A surface that mixes greasy side chains, histidines, arginines and exposed backbone poses a chemical problem: a binder must cover the nonpolar parts while giving the polar groups partners as good as the water they lose. Here that surface belongs to a DinB-like domain-containing protein from Deinococcus, and the binder is an antibody Fv. All structures and binding outcomes below are computed rather than measured.

Target: MLYPDGMTHAERLAQSFLAHRTALTTLLSEIPEESATHAPWDGAMTFISLGDHLDASSRGILAALGGQAPSRDVVPSQTLQEARMRLQDSGQQVTAALTALSDEDFARVVPAFGGRQMPVSQLAELLTAHEAHHKGQMWLMARQVGVKPPFFMSM

Starting Fv: VH: EVQLQQSGAELVRPGSSVKISCKGSGYTSDEAPINWVKQRPGQGLEWIGQIFDGFGLINYNGKFKGKATLTADKSSSTAYMQLSSLTSEDSAVYFCASPAGPFYIDLEFWGQGTSVTVSS VL: DIVLTQSPASLTVSLGQRATISCRASESYPGVGYNLVHWYQQKPGQPPKLLIYRASYLESGIPARFSGSGSRTDFTLTINPVEADDVATYYCQQSTKLPLTFGGGTKLEIK

Here is the predicted structure of the unmutated complex.
Amino acid sequence: MLYPDGMTHAERLAQSFLAHRTALTTLLSEIPEESATHAPWDGAMTFISLGDHLDASSRGILAALGGQAPSRDVVPSQTLQEARMRLQDSGQQVTAALTALSDEDFARVVPAFGGRQMPVSQLAELLTAHEAHHKGQMWLMARQVGVKPPFFMSM
Amino acid sequence: EVQLQQSGAELVRPGSSVKISCKGSGYTSDEAPINWVKQRPGQGLEWIGQIFDGFGLINYNGKFKGKATLTADKSSSTAYMQLSSLTSEDSAVYFCASPAGPFYIDLEFWGQGTSVTVSS
Amino acid sequence: DIVLTQSPASLTVSLGQRATISCRASESYPGVGYNLVHWYQQKPGQPPKLLIYRASYLESGIPARFSGSGSRTDFTLTINPVEADDVATYYCQQSTKLPLTFGGGTKLEIK
């Protein structure tokens, strides 16, 4: 199925994800390293660990999209710059993988979320929703450390 | 680093109930499912069920419906399994296990196990 | 339910030799996930440890002498060369559909 502008559904989903990921990595470049371990409450994820969490989520979806799964990184990032670089890399890989999907690929049913079967299109929507969810959390955290965040999406 | 820390060993009487905890660090239980696995002495592994608190989803192996009840406490990142109407068949080590995140489907992280002994 | 049948149930090899463990699934795996079998190592008194995920991908920190292969219903774990530290029980597990199921296990011993 094509949208009026000639883009496939998969291409539009990839673009939607990238709009969130790019804004998020822009924010992280503006957070000082001395604030990297800020957490909004005791036991919450920090800027670094939220970055690593979103990177791991992106790499998990690459495996579900049927490509070769990338090597897992179980070692936490030591700096915001390290986490940011990981996020840029996984974001590029996810965007490329989604953009390469045919309409048939997009409709394939795969296990996710503990073995629940769902179409790849729904999985892409959930990835974007998960990104936006934590991005909103990071936008609040930026204010807590005295940083005015950028616009919430990259257009 | 992700760790799953389980509650200590239990010695219980037949017909009673027991509640085992599994506390996660590094990630919350609401971002990935917590799976529960039974292993009787000298035997293999049986999947009991999973709780995915982030989606409010609970799935049971039909063999364990009515035996096991899975719950979670979001504020403490702790999952629980309650076993009811205990018999000697319930004497086992019980593990919790989790994938690395919401989009993974293997079991990368495992708790240390909780031994339950049902003794008359 | 998908039944996983492992063979052999017990395996004895000499140090430095190849060990091969088979896992056969009772059903084919449809869709993108036709290679959703994982391999675990378990030593006495310890929880299982993930070795191989999605049939052939090596988990971080696991030595390259462990490898996995297979597709559809037939999967193999290979240990080459076998070292003393490899004495354990090995399980395959499928995550293609619920309930999740494990193979019966293969005990590896060294002669």

Numbering runs sequentially along each chain, and binder residues are marked heavy or light. Each step mutates the reference, the best design so far, and is compared with it.

## Step 1: light S95V

Light Ser95, in CDR-L3, only grazes target Pro111 and Gly115. As a variant of the reference, S95V is predicted to be a much weaker binder. The complex cannot be modelled reliably. Such faint contacts do not explain the loss, though branched valine may fit the loop poorly.

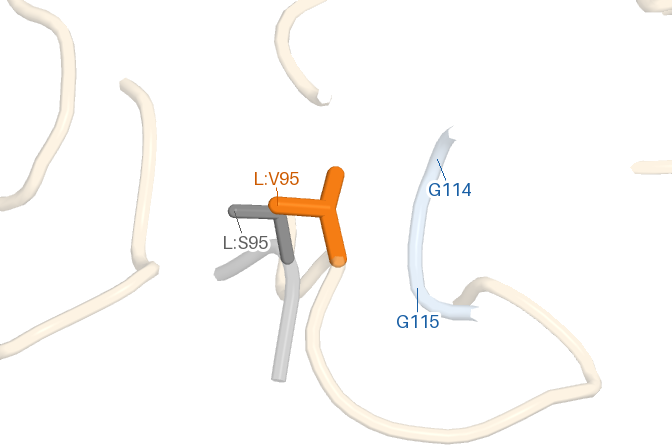
Light S95V near target Gly114 and Gly115, with the old side chain gray, the new one orange and target residues blue. Each close-up shows one of several predicted models, with close polar atoms joined by dashes; the text follows the consensus of the predictions, so the two can differ.

## Step 2: heavy F52Y, light L36F

Heavy Phe52 rests against target Phe113, and light Leu36 against target Pro111. In the model, F52Y with L36F appears to impair binding severely. No dependable placement emerges. The added hydroxyl or the bulkier ring could crowd this target segment, but their effects cannot be separated.

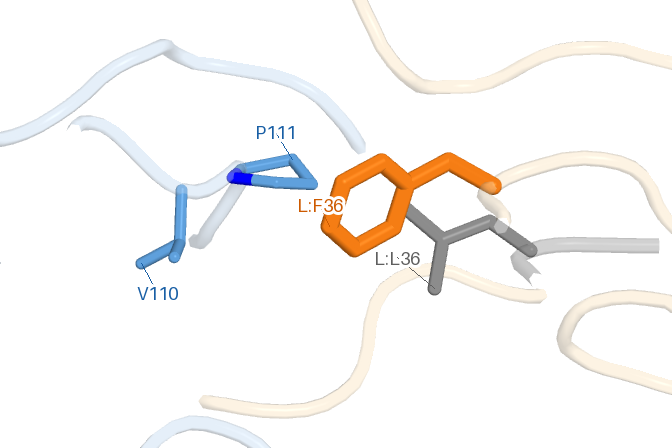
Light L36F beside target Val110 and Pro111.

## Step 3: heavy Y104K, light K97Q

Heavy Tyr104 hydrogen-bonds to the backbone of target Ala56 and lies against Gly60 and Arg72, while light Lys97 brushes target Gln117. Carrying Y104K and K97Q, the Fv is predicted to bind far more weakly than the reference. Its position on the target becomes uncertain. Repulsion between lysine and Arg72 is plausible, although K97Q may contribute.

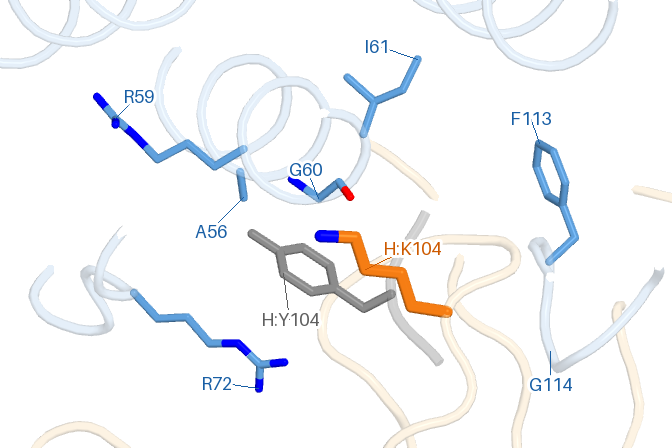
Heavy Y104K, laid onto the earlier design's pose, near target Ala56, Arg59, Gly60 and Arg72.

## Step 4: heavy D106T

Heavy Asp106, in CDR-H3, forms a salt bridge with target Arg72. The D106T variant is computed to be a much weaker binder. It yields no trustworthy binding geometry. Threonine is similar in size but neutral, which suggests that the charge matters.

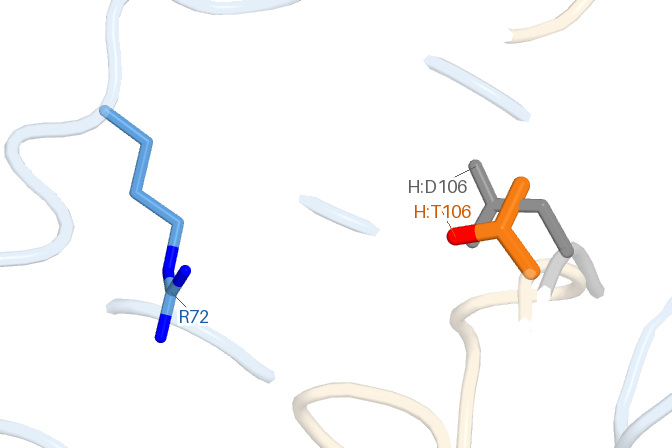
Heavy D106T beside target Arg72.

## Step 5: light T96Y

Light Thr96 hydrogen-bonds to target Gln117 through its own backbone. T96Y appears to have little effect on predicted binding, and the reference stays. Tyrosine keeps the bond, as a main-chain interaction allows, and light Arg54 gains one to the backbone of target Gly67.

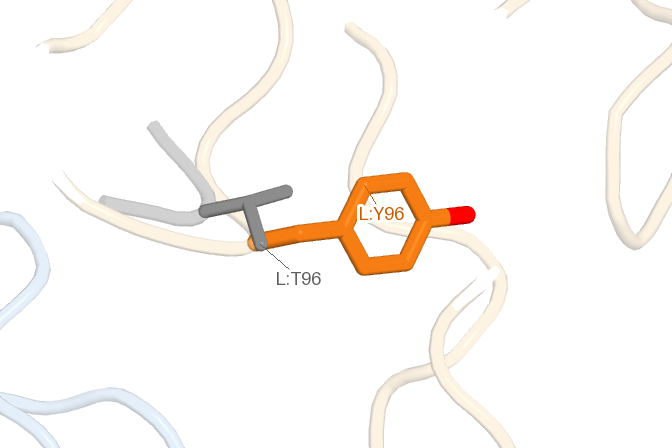
Light T96Y, with no target residue close enough to be drawn.

## Step 6: light E59D

Light Glu59, in CDR-L2, also forms a salt bridge with target Arg72. Carrying E59D, the Fv is predicted to bind more strongly, and it becomes the reference. Aspartate retains the bridge. Being one methylene shorter, it may give up less flexibility on binding, but the contacts themselves do not explain the gain.

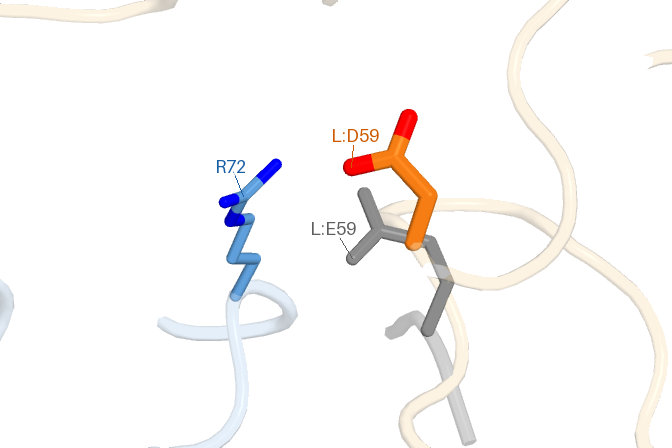
Light E59D beside target Arg72.

## Step 7: heavy L57P, light L36R

Heavy Leu57 lies against target Arg116, and light Leu36 against target Pro111. The variant with L57P and L36R is modelled as an equally effective binder and is not kept. Both contacts survive, arginine perhaps using its hydrocarbon stem as leucine would. Heavy Phe55 and Phe103 lose target Phe113, possibly offset by a new backbone bond between heavy Tyr104 and target Gly114.

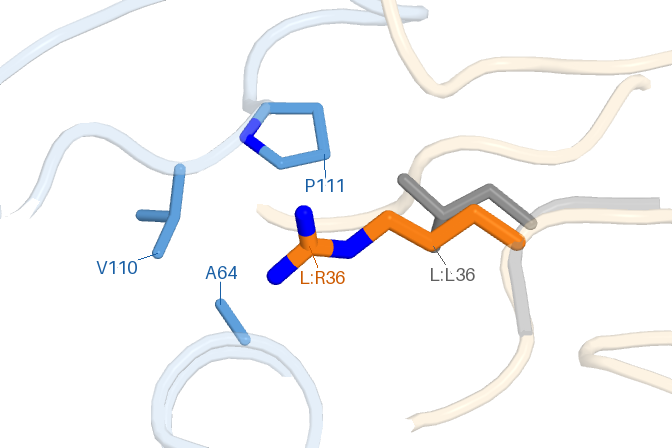
Light L36R near target Ala64, Val110 and Pro111.

## Step 8: heavy P102E

Heavy Pro102 sits against target Phe113 and His130. P102E appears to impair predicted binding sharply. Glutamate still touches Phe113 and hydrogen-bonds to His130, but heavy Glu31 loses its bonds to target His53 and His130. Two acids probably compete for the same histidines, so a new hydrogen bond can cost more than it brings.

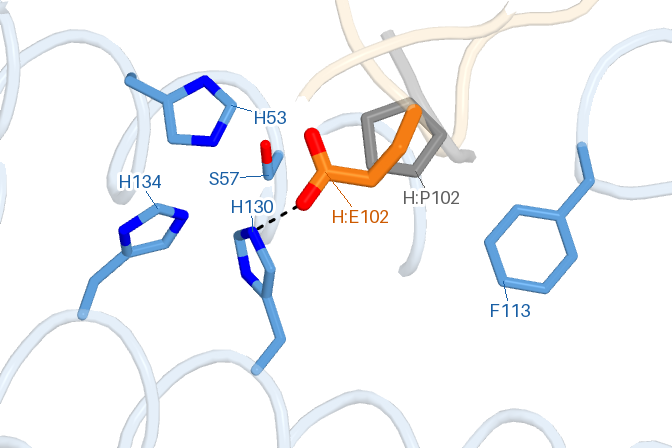
Heavy P102E among target His53, Phe113, His130 and His134.

## Step 9: heavy D106W

Heavy Asp106 pairs with target Arg72 in the reference. Carrying D106W, the Fv is expected to be a weaker binder. Tryptophan reaches target Ala63, but the salt bridge is gone, light Tyr53 loses Arg72 and light Tyr57 loses target Gln68. The new nonpolar contact seems to repay only part of the lost charge pairing.

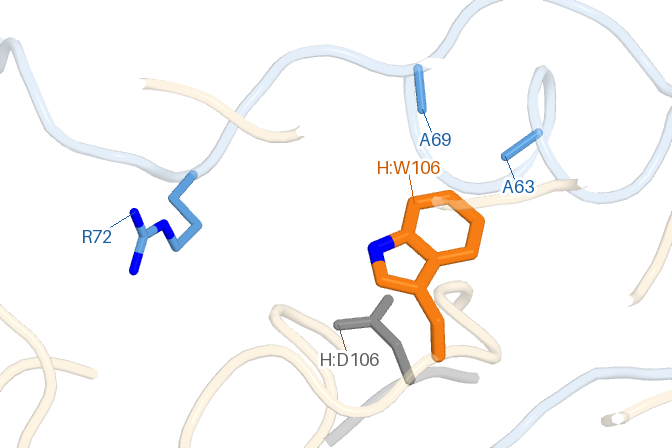
Heavy D106W near target Ala63, Ala69 and Arg72.

## Step 10: heavy Y104E, light V32I

Heavy Tyr104 touches target Ala56, Gly60 and Arg72, while light Val32, in CDR-L1, just reaches target Gly66. With Y104E and V32I, the variant is predicted to be a stronger binder. It becomes the reference, retaining light E59D.

Heavy Glu104 forms a salt bridge with Arg72 and a backbone bond with target Gly114, and light Tyr53 gains a hydrogen bond to Arg72. Light Ile32 nestles against target Leu65, Arg108 and Val110. An acid plausibly suits a spot where lysine fared badly, and isoleucine's extra carbon may fill a nonpolar gap. Neither mutation is tested alone, so the credit belongs to the pair.

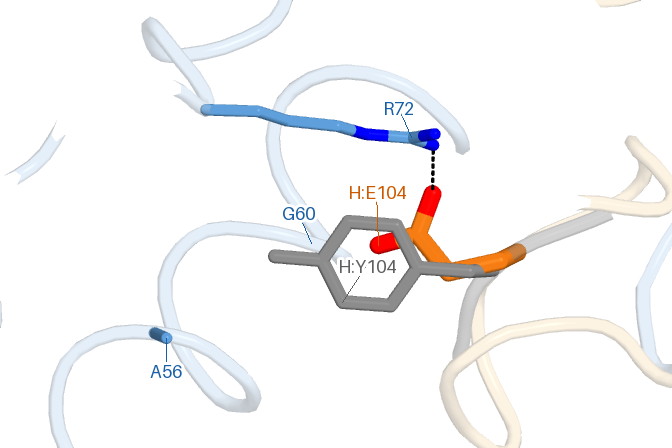
Heavy Y104E near target Ala56, Gly60 and Arg72.

## Step 11: heavy A100E, heavy I105L

Heavy Ala100 has no lasting target contact, and heavy Ile105 lies against target Pro111 and Ala112. Together, A100E and I105L appear to impair modelled binding. Glutamate finds no partner, while leucine keeps both contacts and adds target Gly114. Heavy Glu104 loses its links to Arg72 and Gly114. The two mutations may jointly shift CDR-H3, but the cause is uncertain.

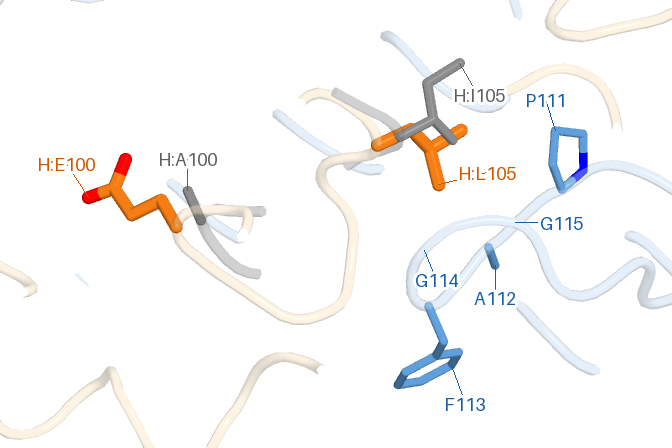
Heavy I105L and A100E, with the target segment from Pro111 to Gly115.

## Step 12: heavy A100E, light P30G

Neither heavy Ala100 nor light Pro30 touches the target consistently. Carrying A100E and P30G, the Fv is predicted to bind no differently from the reference, which stays. Neither replacement makes a lasting contact. Heavy Glu104 again loses both links, so that loss alone need not lower predicted binding. New contacts from heavy Phe103 to target Phe113 and heavy Tyr27 to target Ser49 may compensate.

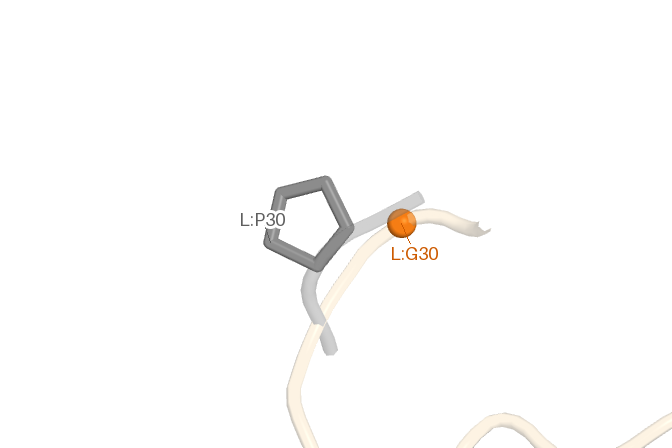
Light P30G, with no target residue near enough to be drawn.

## Step 13: light Y34V, light R54D

Light Tyr34 skims target Val110 and Pro111, and light Arg54 lies against target Ala63. The variant with Y34V and R54D is computed to be a weaker binder. Valine falls out of contact, aspartate only grazes target Ala63 and Ala69, and heavy Glu104 loses its links. Both shorter side chains may cover the surface less well, and either could be responsible.

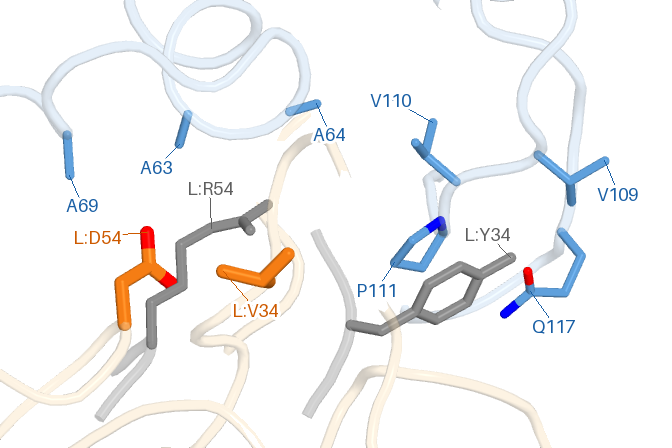
Light Y34V and R54D near target Ala63, Ala69, Val110 and Pro111.

## Step 14: light T96Y

In the current reference, light Thr96 still bonds through its backbone to target Gln117. T96Y appears to leave predicted binding unchanged and is not kept. The bond persists, and the ring gains no contact. Agreement across two backgrounds suggests that this side chain contributes little.

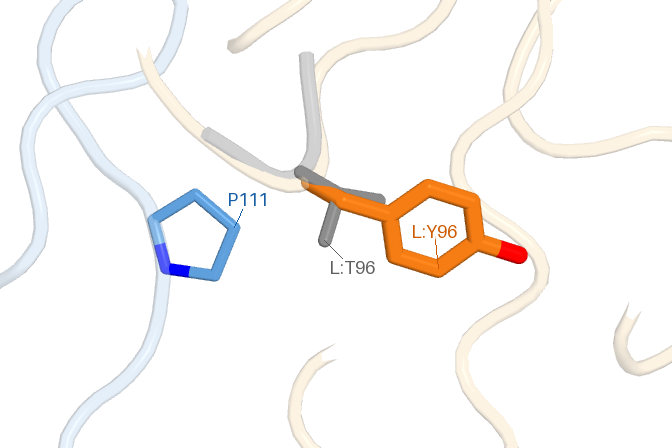
Light T96Y near target Pro111.

## Step 15: light R54F

Light Arg54 rests against target Ala63. Carrying R54F, the Fv is predicted to bind more weakly than the reference. Phenylalanine covers both Ala63 and Ala69, but heavy Pro33 loses target Phe113 and heavy Phe55 loses target Leu126, while heavy Phe103 gains contacts. Local packing does not explain the result. Since aspartate also appears in a weaker design, arginine's reach or charge may matter.

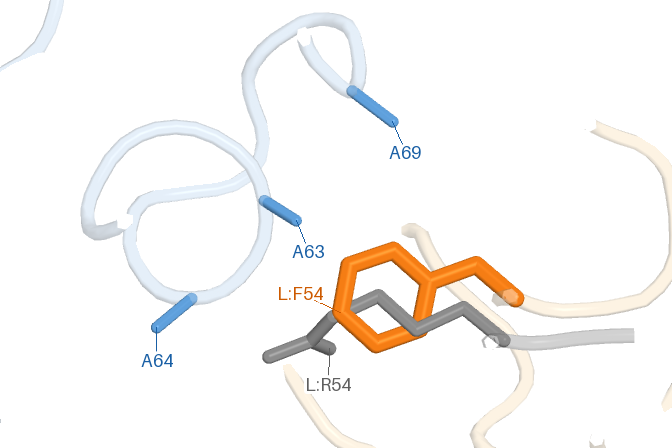
Light R54F near target Ala63, Ala64 and Ala69.

## Step 16: heavy D106Y

Heavy Asp106 now shares target Arg72 with heavy Glu104 and other acids. The D106Y variant is modelled as a much weaker binder. Tyrosine holds no stable contact, heavy Glu108 no longer lies against Arg72, and heavy Glu104 loses its bond to target Gly114. As with threonine and tryptophan, removing this carboxylate seems costly, even with another acid nearby.

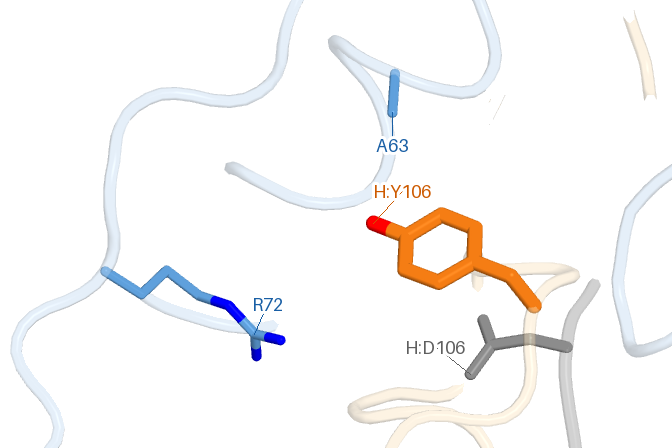
Heavy D106Y near target Ala63 and Arg72.

## Step 17: heavy P102I, heavy I105L

Heavy Pro102 lies against target Phe113 and shares a backbone bond with it, while heavy Ile105 touches target Pro111 and Ala112. P102I with I105L appears to have no net effect on computed binding, so the reference stays. Isoleucine contacts target Phe113, Leu126 and His130, and leucine adds Gly114, but the backbone bonds at heavy 102 and 104 disappear. Extra packing probably balances those losses. Unlike glutamate, isoleucine brings no charge to compete with heavy Glu31.

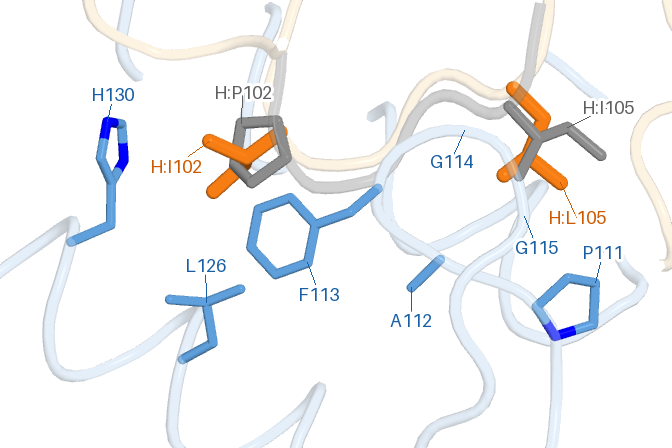
Heavy I105L and P102I near target Pro111, Ala112, Phe113, Leu126 and His130.

## What the target asks of a binder

The best design, from step 10, carries light E59D, heavy Y104E and light V32I. Its interface is confidently modelled, and it is predicted to bind far better than the starting Fv.

Final Fv: VH: EVQLQQSGAELVRPGSSVKISCKGSGYTSDEAPINWVKQRPGQGLEWIGQIFDGFGLINYNGKFKGKATLTADKSSSTAYMQLSSLTSEDSAVYFCASPAGPFEIDLEFWGQGTSVTVSS VL: DIVLTQSPASLTVSLGQRATISCRASESYPGIGYNLVHWYQQKPGQPPKLLIYRASYLDSGIPARFSGSGSRTDFTLTINPVEADDVATYYCQQSTKLPLTFGGGTKLEIK

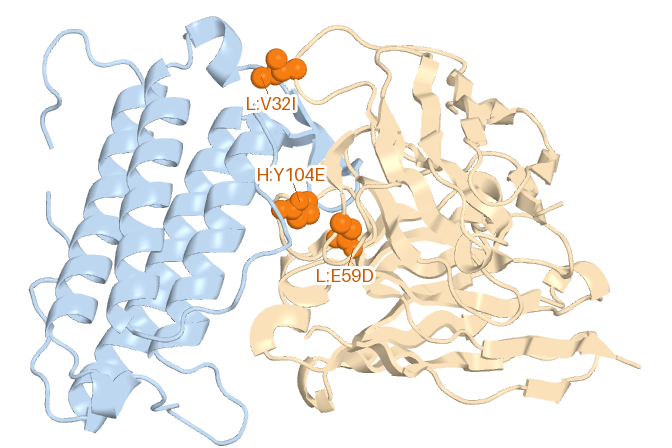
The final complex, with the target pale blue, the binder pale orange and the side chains that differ from the start as orange spheres.

The predictions favor acids around target Arg72. Heavy Asp106 has the clearest support, since every replacement lowers predicted binding. Aspartate is preferred to glutamate at light 59, and heavy Glu104 and Glu108 complete the cluster. At target His53, His130 and His134, the models favor leaving heavy Glu31 without a competing acid and keeping heavy 102 nonpolar.

Elsewhere, the favored design offers nonpolar side chains. Heavy Phe52, Phe55 and Pro102 surround target Phe113, heavy Ile105 covers Pro111 and Ala112, and light Ile32 meets Leu65 and Val110. Heavy Phe103 lies against target Ile61, Leu123 and Leu127, though its role is never tested by mutation. Light 96 accepts threonine or tyrosine, apparently because its backbone does the work.

The predictions argue against neutral residues at heavy 106, glutamate at heavy 102, valine at light 95 and replacing light Arg54. With less certainty, because the evidence comes from paired mutations, they also disfavor lysine at heavy 104 and the combination of heavy F52Y with light L36F.